Client: A serine flanked by glycines sits in a loop of our target, the PTS galactitol transporter subunit IIB from Bacillota. What does an antibody Fv need to fit around it?

The target is: MKKIIVACGSGIATSTVALTKIKTGLESRGKLEDIQFVQTSLSELPTLVEGASVIVTTAQGGDGFGVPVVSGLGLITGIGVDKVIDDIIEKANL

The starting Fv is: VH: QVELVQSGAEVKKPGESLKISCKGSGYNFTDLIIGWVRQAPGKGLEWMGIIIIILDLIRYSPSFQGQVTISADKSISTAYLQWSSLKASDTAMYYCATTTIYDSGALYWGQGTLVTVSS VL: DIALTQPASVSGSPGQSITISCTGTSSDGRRYIFFSWYQQHPGKAPKLMIYGVSKRPSGVSNRFSGSKSGNTASLTISGLQAEDEADYYCSSGAEGSILRVFGGGTKLTVL

Co-folded model of the target and the binder:
Amino acid sequence: MKKIIVACGSGIATSTVALTKIKTGLESRGKLEDIQFVQTSLSELPTLVEGASVIVTTAQGGDGFGVPVVSGLGLITGIGVDKVIDDIIEKANL
Amino acid sequence: QVELVQSGAEVKKPGESLKISCKGSGYNFTDLIIGWVRQAPGKGLEWMGIIIIILDLIRYSPSFQGQVTISADKSISTAYLQWSSLKASDTAMYYCATTTIYDSGALYWGQGTLVTVSS
Amino acid sequence: DIALTQPASVSGSPGQSITISCTGTSSDGRRYIFFSWYQQHPGKAPKLMIYGVSKRPSGVSNRFSGSKSGNTASLTISGLQAEDEADYYCSSGAEGSILRVFGGGTKLTVL
């Protein structure tokens, strides 16, 4: 079970859009199996980061926990979606 | 700061169409997430739906699916809420509210558009 | 599917502290992550008081504070003043949803 955290500043909409695109992108690459997804705020991230394989952020932050960070902003803008998904696969060792 | 300016108050009869507007400024419009909120007289706030401008992604609350149309025109930085046939129960204050795709925490409100539907 | 429950009214005297609760429920037990609070005086647009559970926008008095425990958020107003008399709405969205919902609102009376 790999744990992928999707974090944003304080909003549910962008993190949910990002999460949806991550699931679609992983599914199309056969990488969706056995993954736990956690949506959270950046402020609550320290309590949830234990055991995470990657943190995907839609805002600034998420560094400093010894867990790789991928910017998820391209998932929202539509720019470089495939690269974001590939980065997640690489950094989470999927 | 985002500034939202809504179109003026409307007095309509049942069955008439209506399109109200919400013009954004002070920020790149394509980076906005704009929602519409209804408040019937003496009642609470109701989320009607949102548009994520850069994705042209529209989502309606179940109560409003098929009842209204949300849209935007990026060239004039304006979002719209539209009825094809108004009912008396559409009498309410309508607010647009927005946040950005970069910081989805702070929600900025328009001044409201009062819509009165009566015969 | 998802709903936020607030008390219909609360009251307090000037100088006191009061707390307004907001409890999220869903048909599948999903977590509510982000809570925000809005103040609305009669005839006015809502004003954001708290977002991201506990953050205050610039210009909002530090007498207003927010917290959560599980799916229940709390807005606390300390040093209650006459101008705090208003309707208060919480808003949140459950994990996996795109749309937010509002609570039913709480009328605060300052006696």

Consultant: All structures and binding effects here are computed predictions, and none is measured. H: and L: mark the binder's heavy and light chains, each numbered sequentially, and target residues have no prefix.

At the start, L:Phe34 covers the loop around Ser10, CDR-L3 meets Thr16 and Gln39, and the heavy chain rests on Leu73, Ile76 and Thr77.

Client: How does L:Tyr51Phe + L:Ile98Phe fare?

Consultant: It scores above the start and becomes the running best. Framework residue L:51 loses its hydroxyl and its steady contact with Ser10. In CDR-L3, L:Phe98 keeps Thr16 and also reaches Val17, while L:Ile33 leaves Thr40. Broader nonpolar cover of the helix may help, but neither mutation is tested alone.

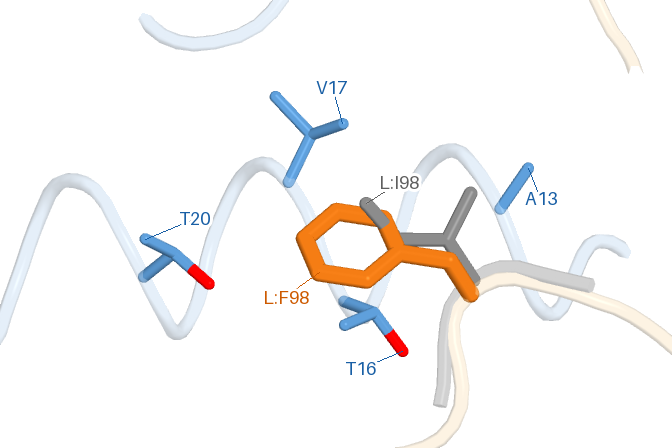
L:Ile98Phe beside Ala13, Thr16, Val17 and Thr20, with the old side chain gray, the new one orange and target residues blue. Here and below, any dashes link polar atoms that lie close in one sampled model; only those that persist from model to model count as bonds in the text.

Client: What about H:Leu55Ile + L:Gly96Asp?

Consultant: That mutant scores far below the running best and is dropped. H:55, in CDR-H2, shifts from Ile76 to Thr77. L:Asp96 only grazes Ile12 and Thr16, giving up glycine's backbone hydrogen bond to Gln39, and L:Glu95 loses its bond there too. CDR-L3 may lack room for a side chain at L:96.

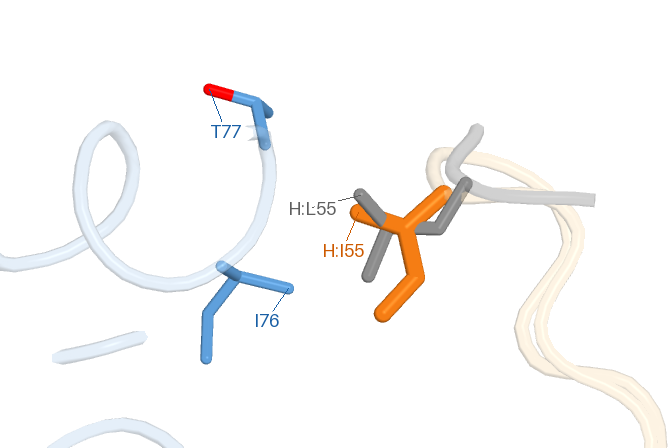
H:Leu55Ile near Ile76 and Thr77, with the old binder laid onto the new pose.

Client: And L:Ala94Phe + L:Leu99Tyr?

Consultant: It scores about level, so neither is kept. Both CDR-L3 positions only brush Ile12 beforehand, and the rings find no firmer contact, although L:Phe51 now meets Ser10.

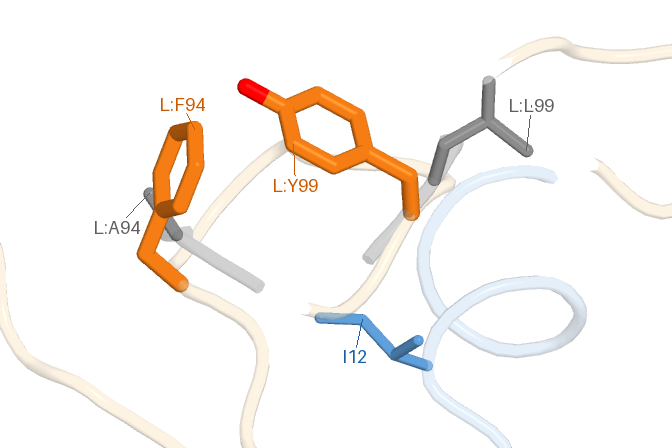
L:Ala94Phe + L:Leu99Tyr beside Ile12.

Client: What does L:Ile33Phe do?

Consultant: It roughly ties with the running best, and isoleucine stays. The ring in CDR-L1 keeps Ile12 and Gln39 and adds Thr40, but neighboring L:Phe34 loses Cys8 and Ile12. Gain and loss may cancel.

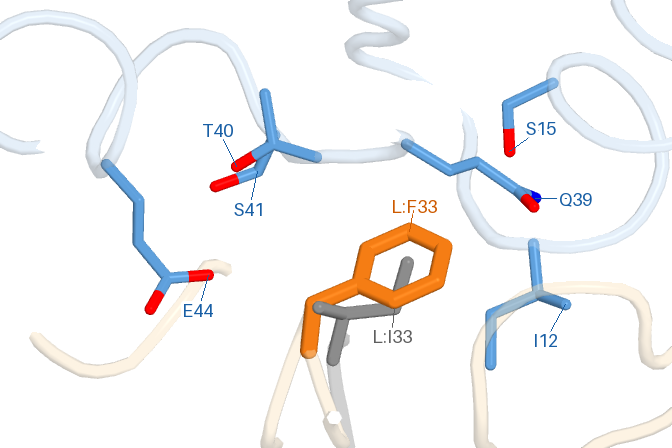
L:Ile33Phe among Ile12, Gln39, Thr40 and Ser41.

Client: How about H:Leu57Lys + H:Gly105Thr?

Consultant: The pair scores far below the running best and is discarded. Beforehand, H:Leu57 lightly touches Val17, as H:Gly105 does Ser10. The mutant has no reliable predicted placement, so its contacts cannot explain the result.

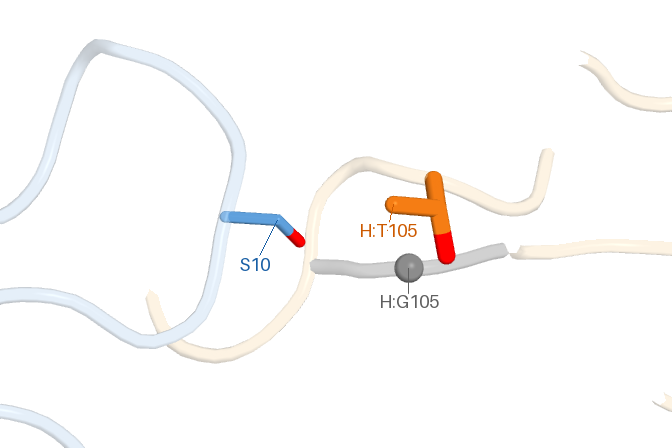
H:Gly105Thr beside Ser10.

Client: What happens with L:Phe34Ala?

Consultant: This one scores above the running best and replaces it. The ring's packing against Cys8, Gly11, Ile12 and Ser41 gives way to a backbone hydrogen bond with Glu44. Meanwhile H:Asp103, in CDR-H3, gains hydrogen bonds to the backbone of Gly9 and Ser10. Removing the ring plausibly lets the aspartate reach a loop whose backbone amides would suit a carboxylate.

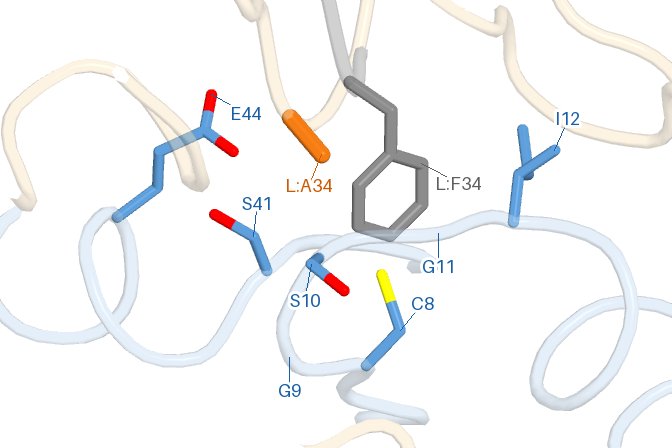
L:Phe34Ala with Cys8 through Ile12, Ser41 and Glu44.

Client: And L:Gly96Lys?

Consultant: It scores far below the running best, so glycine stays. Glycine's backbone bonds to Gln39, whereas with lysine the complex cannot be modelled confidently. Together with the aspartate mutant, this suggests that the position needs glycine's small size or flexibility.

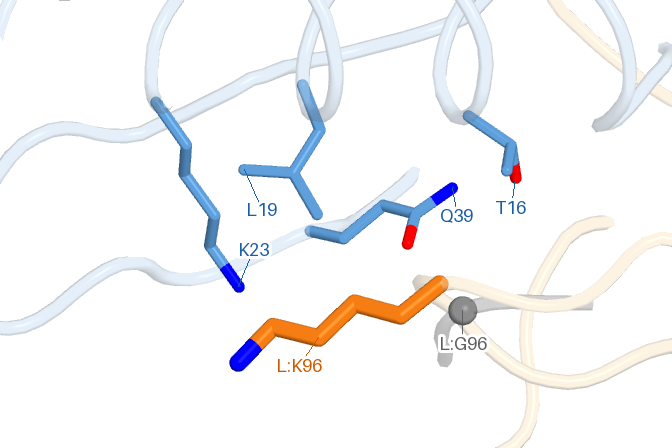
L:Gly96Lys laid onto the earlier design's pose, near Thr16, Leu19, Lys23 and Gln39.

Client: Where does L:Gly52Tyr land?

Consultant: Below the running best, and it is not kept. This CDR-L2 residue retains its backbone bond to Ser43 and adds packing on Gly9, Ser10 and Ser43, but H:Gly105 loses its backbone bond to Ser10. The ring may compete with CDR-H3 for the target loop.

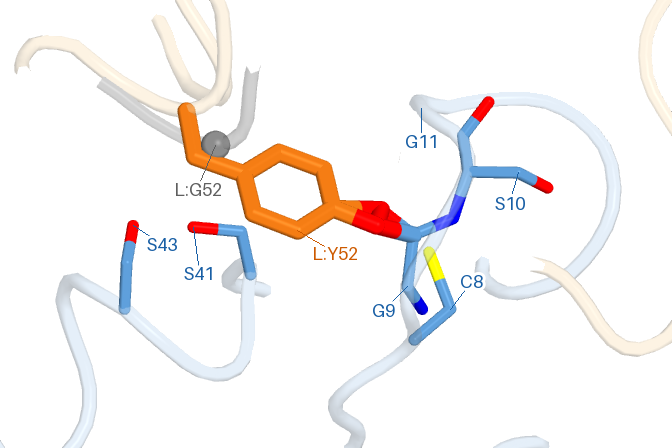
L:Gly52Tyr beside Gly9, Ser10 and Ser43.

Client: What about L:Arg30Gly + L:Phe98Pro?

Consultant: That scores below the running best too, and is set aside. L:30 has no stable contact either way. Proline at L:98 holds Thr16 but loses Val17, and may also constrain the backbone. New contacts, H:Asp103 on Ser10 and a salt bridge from L:Arg31 to Glu44, apparently do not compensate.

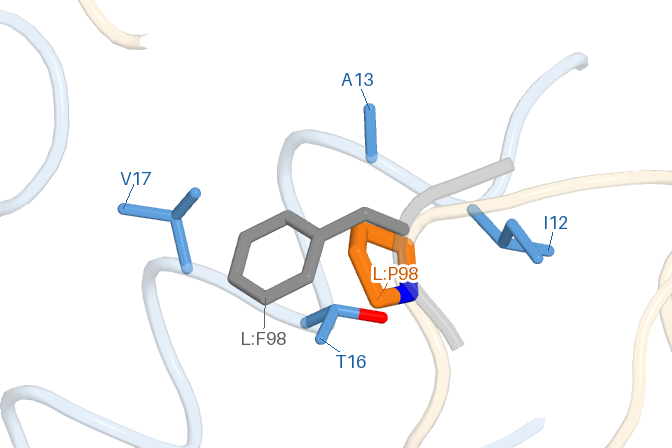
L:Phe98Pro near Ile12, Ala13, Thr16 and Val17.

Client: What comes of L:Ile33Val?

Consultant: Valine scores far below the running best, so isoleucine remains. L:Ile33 lies against Ile12, Gln39, Thr40 and Ser41, spanning a helix and a strand. With one carbon fewer, the Fv has no dependable predicted position on the target. Since the larger phenylalanine is tolerated, valine may be too short to fill this space, though there are no new contacts to confirm that.

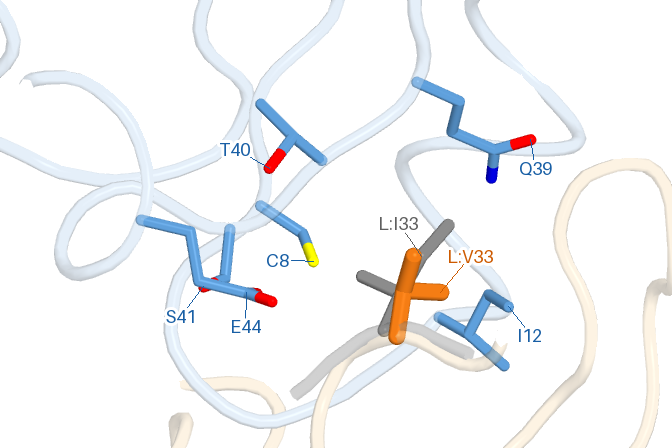
L:Ile33Val laid onto the earlier design's pose, near Ile12, Gln39, Thr40 and Ser41.

Client: How does H:Thr99Asn + L:Phe98Met do?

Consultant: It scores above the running best, and both mutations carry forward. In CDR-H3, H:Thr99 has no steady contact, whereas the asparagine hydrogen-bonds to Ser10. Flexible methionine adds Ala13 to Thr16 and Val17. Elsewhere H:Ile33 meets Thr14, H:Asp103 packs against Ser10 and L:Arg31 bonds to Thr40, while the backbone bonds of H:Gly105 and L:Ala34 disappear. An amide at the polar loop and a nonpolar chain along the helix both make sense, but the credit cannot be divided.

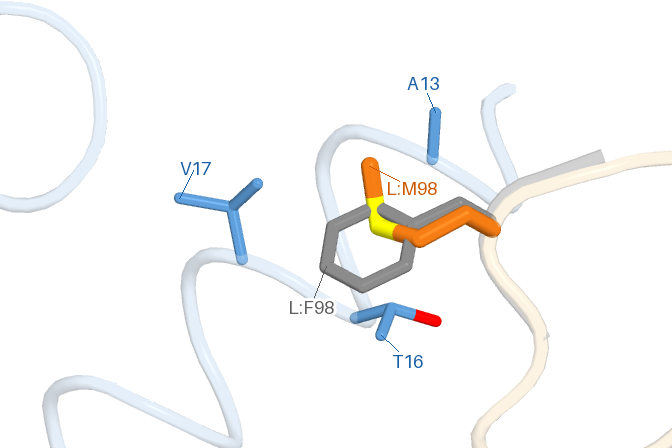
L:Phe98Met beside Ala13, Thr16 and Val17.

Client: And L:Ile33His + L:Met98Ser?

Consultant: This mutant scores far below the running best and is dropped. Histidine keeps Gln39 and Thr40 but lets go of Ile12, as does L:Ala34. Serine only skims Ala13 and Thr16 and no longer reaches Val17. H:Leu107 and H:Leu57 pick up Ile12 and Val17, seemingly to little avail. Both mutations put polar groups where nonpolar ones cover hydrophobic target residues, so either could be responsible.

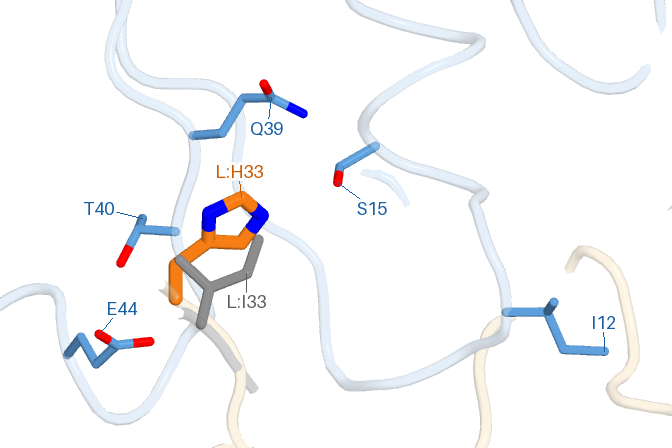
L:Ile33His among Ile12, Gln39, Thr40 and Glu44.

Client: What is the result of H:Ile101Leu + L:Phe51Asn?

Consultant: Together they score far below the running best, and neither is kept. H:Ile101 contacts both Leu73 and Ile76, while leucine, branched differently, holds only Ile76. L:Asn51 still lies against Ser10, but H:Asp103 loses its hydrogen bonds to that serine. The cost could come from the hydrophobic patch, the loop or both.

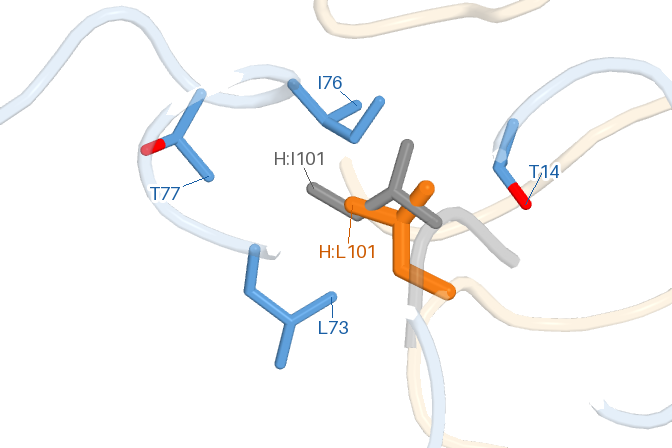
H:Ile101Leu near Thr14, Leu73, Ile76 and Thr77.

Client: How about H:Leu57Glu + L:Ser97Gly?

Consultant: It scores far below the running best, which stands. H:57 trades a slight contact with Val17 for one with Gln60. L:97 loses its backbone bond to Thr16 and instead brushes Gly74, Thr77 and Ile79, which suggests that the whole Fv sits differently. Glycine may loosen CDR-L3, or the new charge may be unwelcome beside Val17.

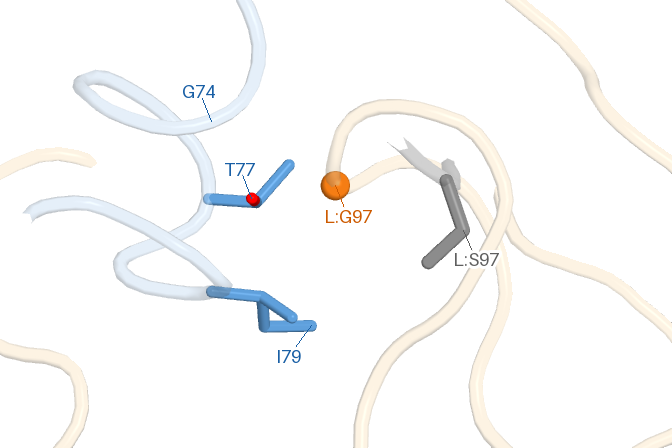
L:Ser97Gly near Gly74, Thr77 and Ile79, with the old binder laid onto the new pose.

Client: And H:Ile54Tyr + H:Asp103Ser?

Consultant: That pair scores far below the running best and is discarded. H:54 rests on Thr77 with either side chain. H:Asp103 bonds to the backbone of Gly9, Ser10 and Gly11 and to the Ser10 hydroxyl, whereas the shorter, neutral serine merely grazes Ser10 and Ala59. Packing on Ile12, Thr14 and Leu73 also thins elsewhere. Losing the carboxylate is the likelier cause, though it is not tested alone.

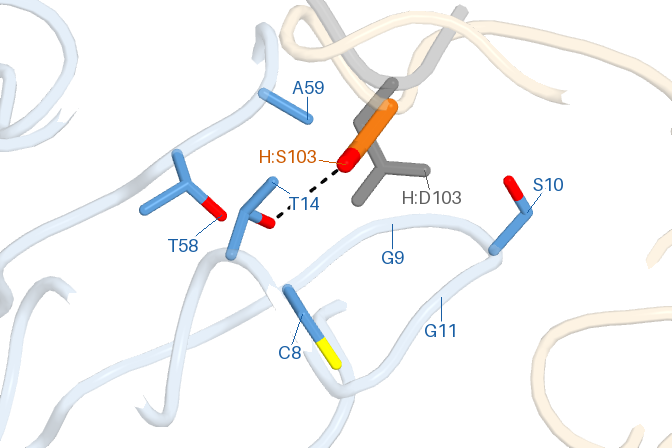
H:Asp103Ser beside Gly9, Ser10, Gly11 and Ala59.

Client: Which design is best overall?

Consultant: The one carrying H:Thr99Asn + L:Phe34Ala + L:Tyr51Phe + L:Ile98Met. It scores far above the start, and its interface is predicted with confidence.

Its sequence is: VH: QVELVQSGAEVKKPGESLKISCKGSGYNFTDLIIGWVRQAPGKGLEWMGIIIIILDLIRYSPSFQGQVTISADKSISTAYLQWSSLKASDTAMYYCATNTIYDSGALYWGQGTLVTVSS VL: DIALTQPASVSGSPGQSITISCTGTSSDGRRYIAFSWYQQHPGKAPKLMIFGVSKRPSGVSNRFSGSKSGNTASLTISGLQAEDEADYYCSSGAEGSMLRVFGGGTKLTVL

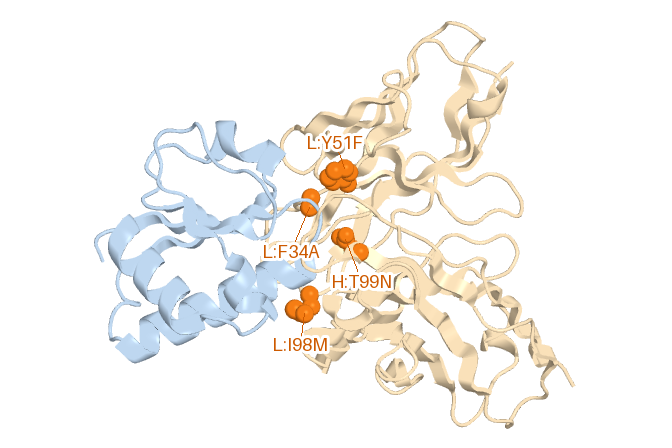
The whole final complex, with the target pale blue, the binder pale orange and the side chains that differ from the start as orange spheres.

Client: So what does this target want from a binder?

Consultant: The predictions favor polar partners for the Gly9 to Gly11 loop: a carboxylate at H:103, probably aided by an amide at H:99, with small residues at L:34 and L:52 leaving room. Around it they favor nonpolar side chains: isoleucine or phenylalanine at L:33 against Ile12 and Gln39, methionine at L:98 along Ala13, Thr16 and Val17, and isoleucine at H:101 on Leu73 and Ile76. L:Gly96 and L:Ser97 supply backbone bonds to Gln39 and Thr16. L:Arg31 and L:Lys68 pair with Glu44, though neither is varied.

They disfavor rings at L:34 or L:52, a charged side chain at L:96 and shortening L:33. Less certainly, since the evidence comes from paired mutations, they also argue against short residues at L:98 and against replacing H:Asp103 or H:Ile101.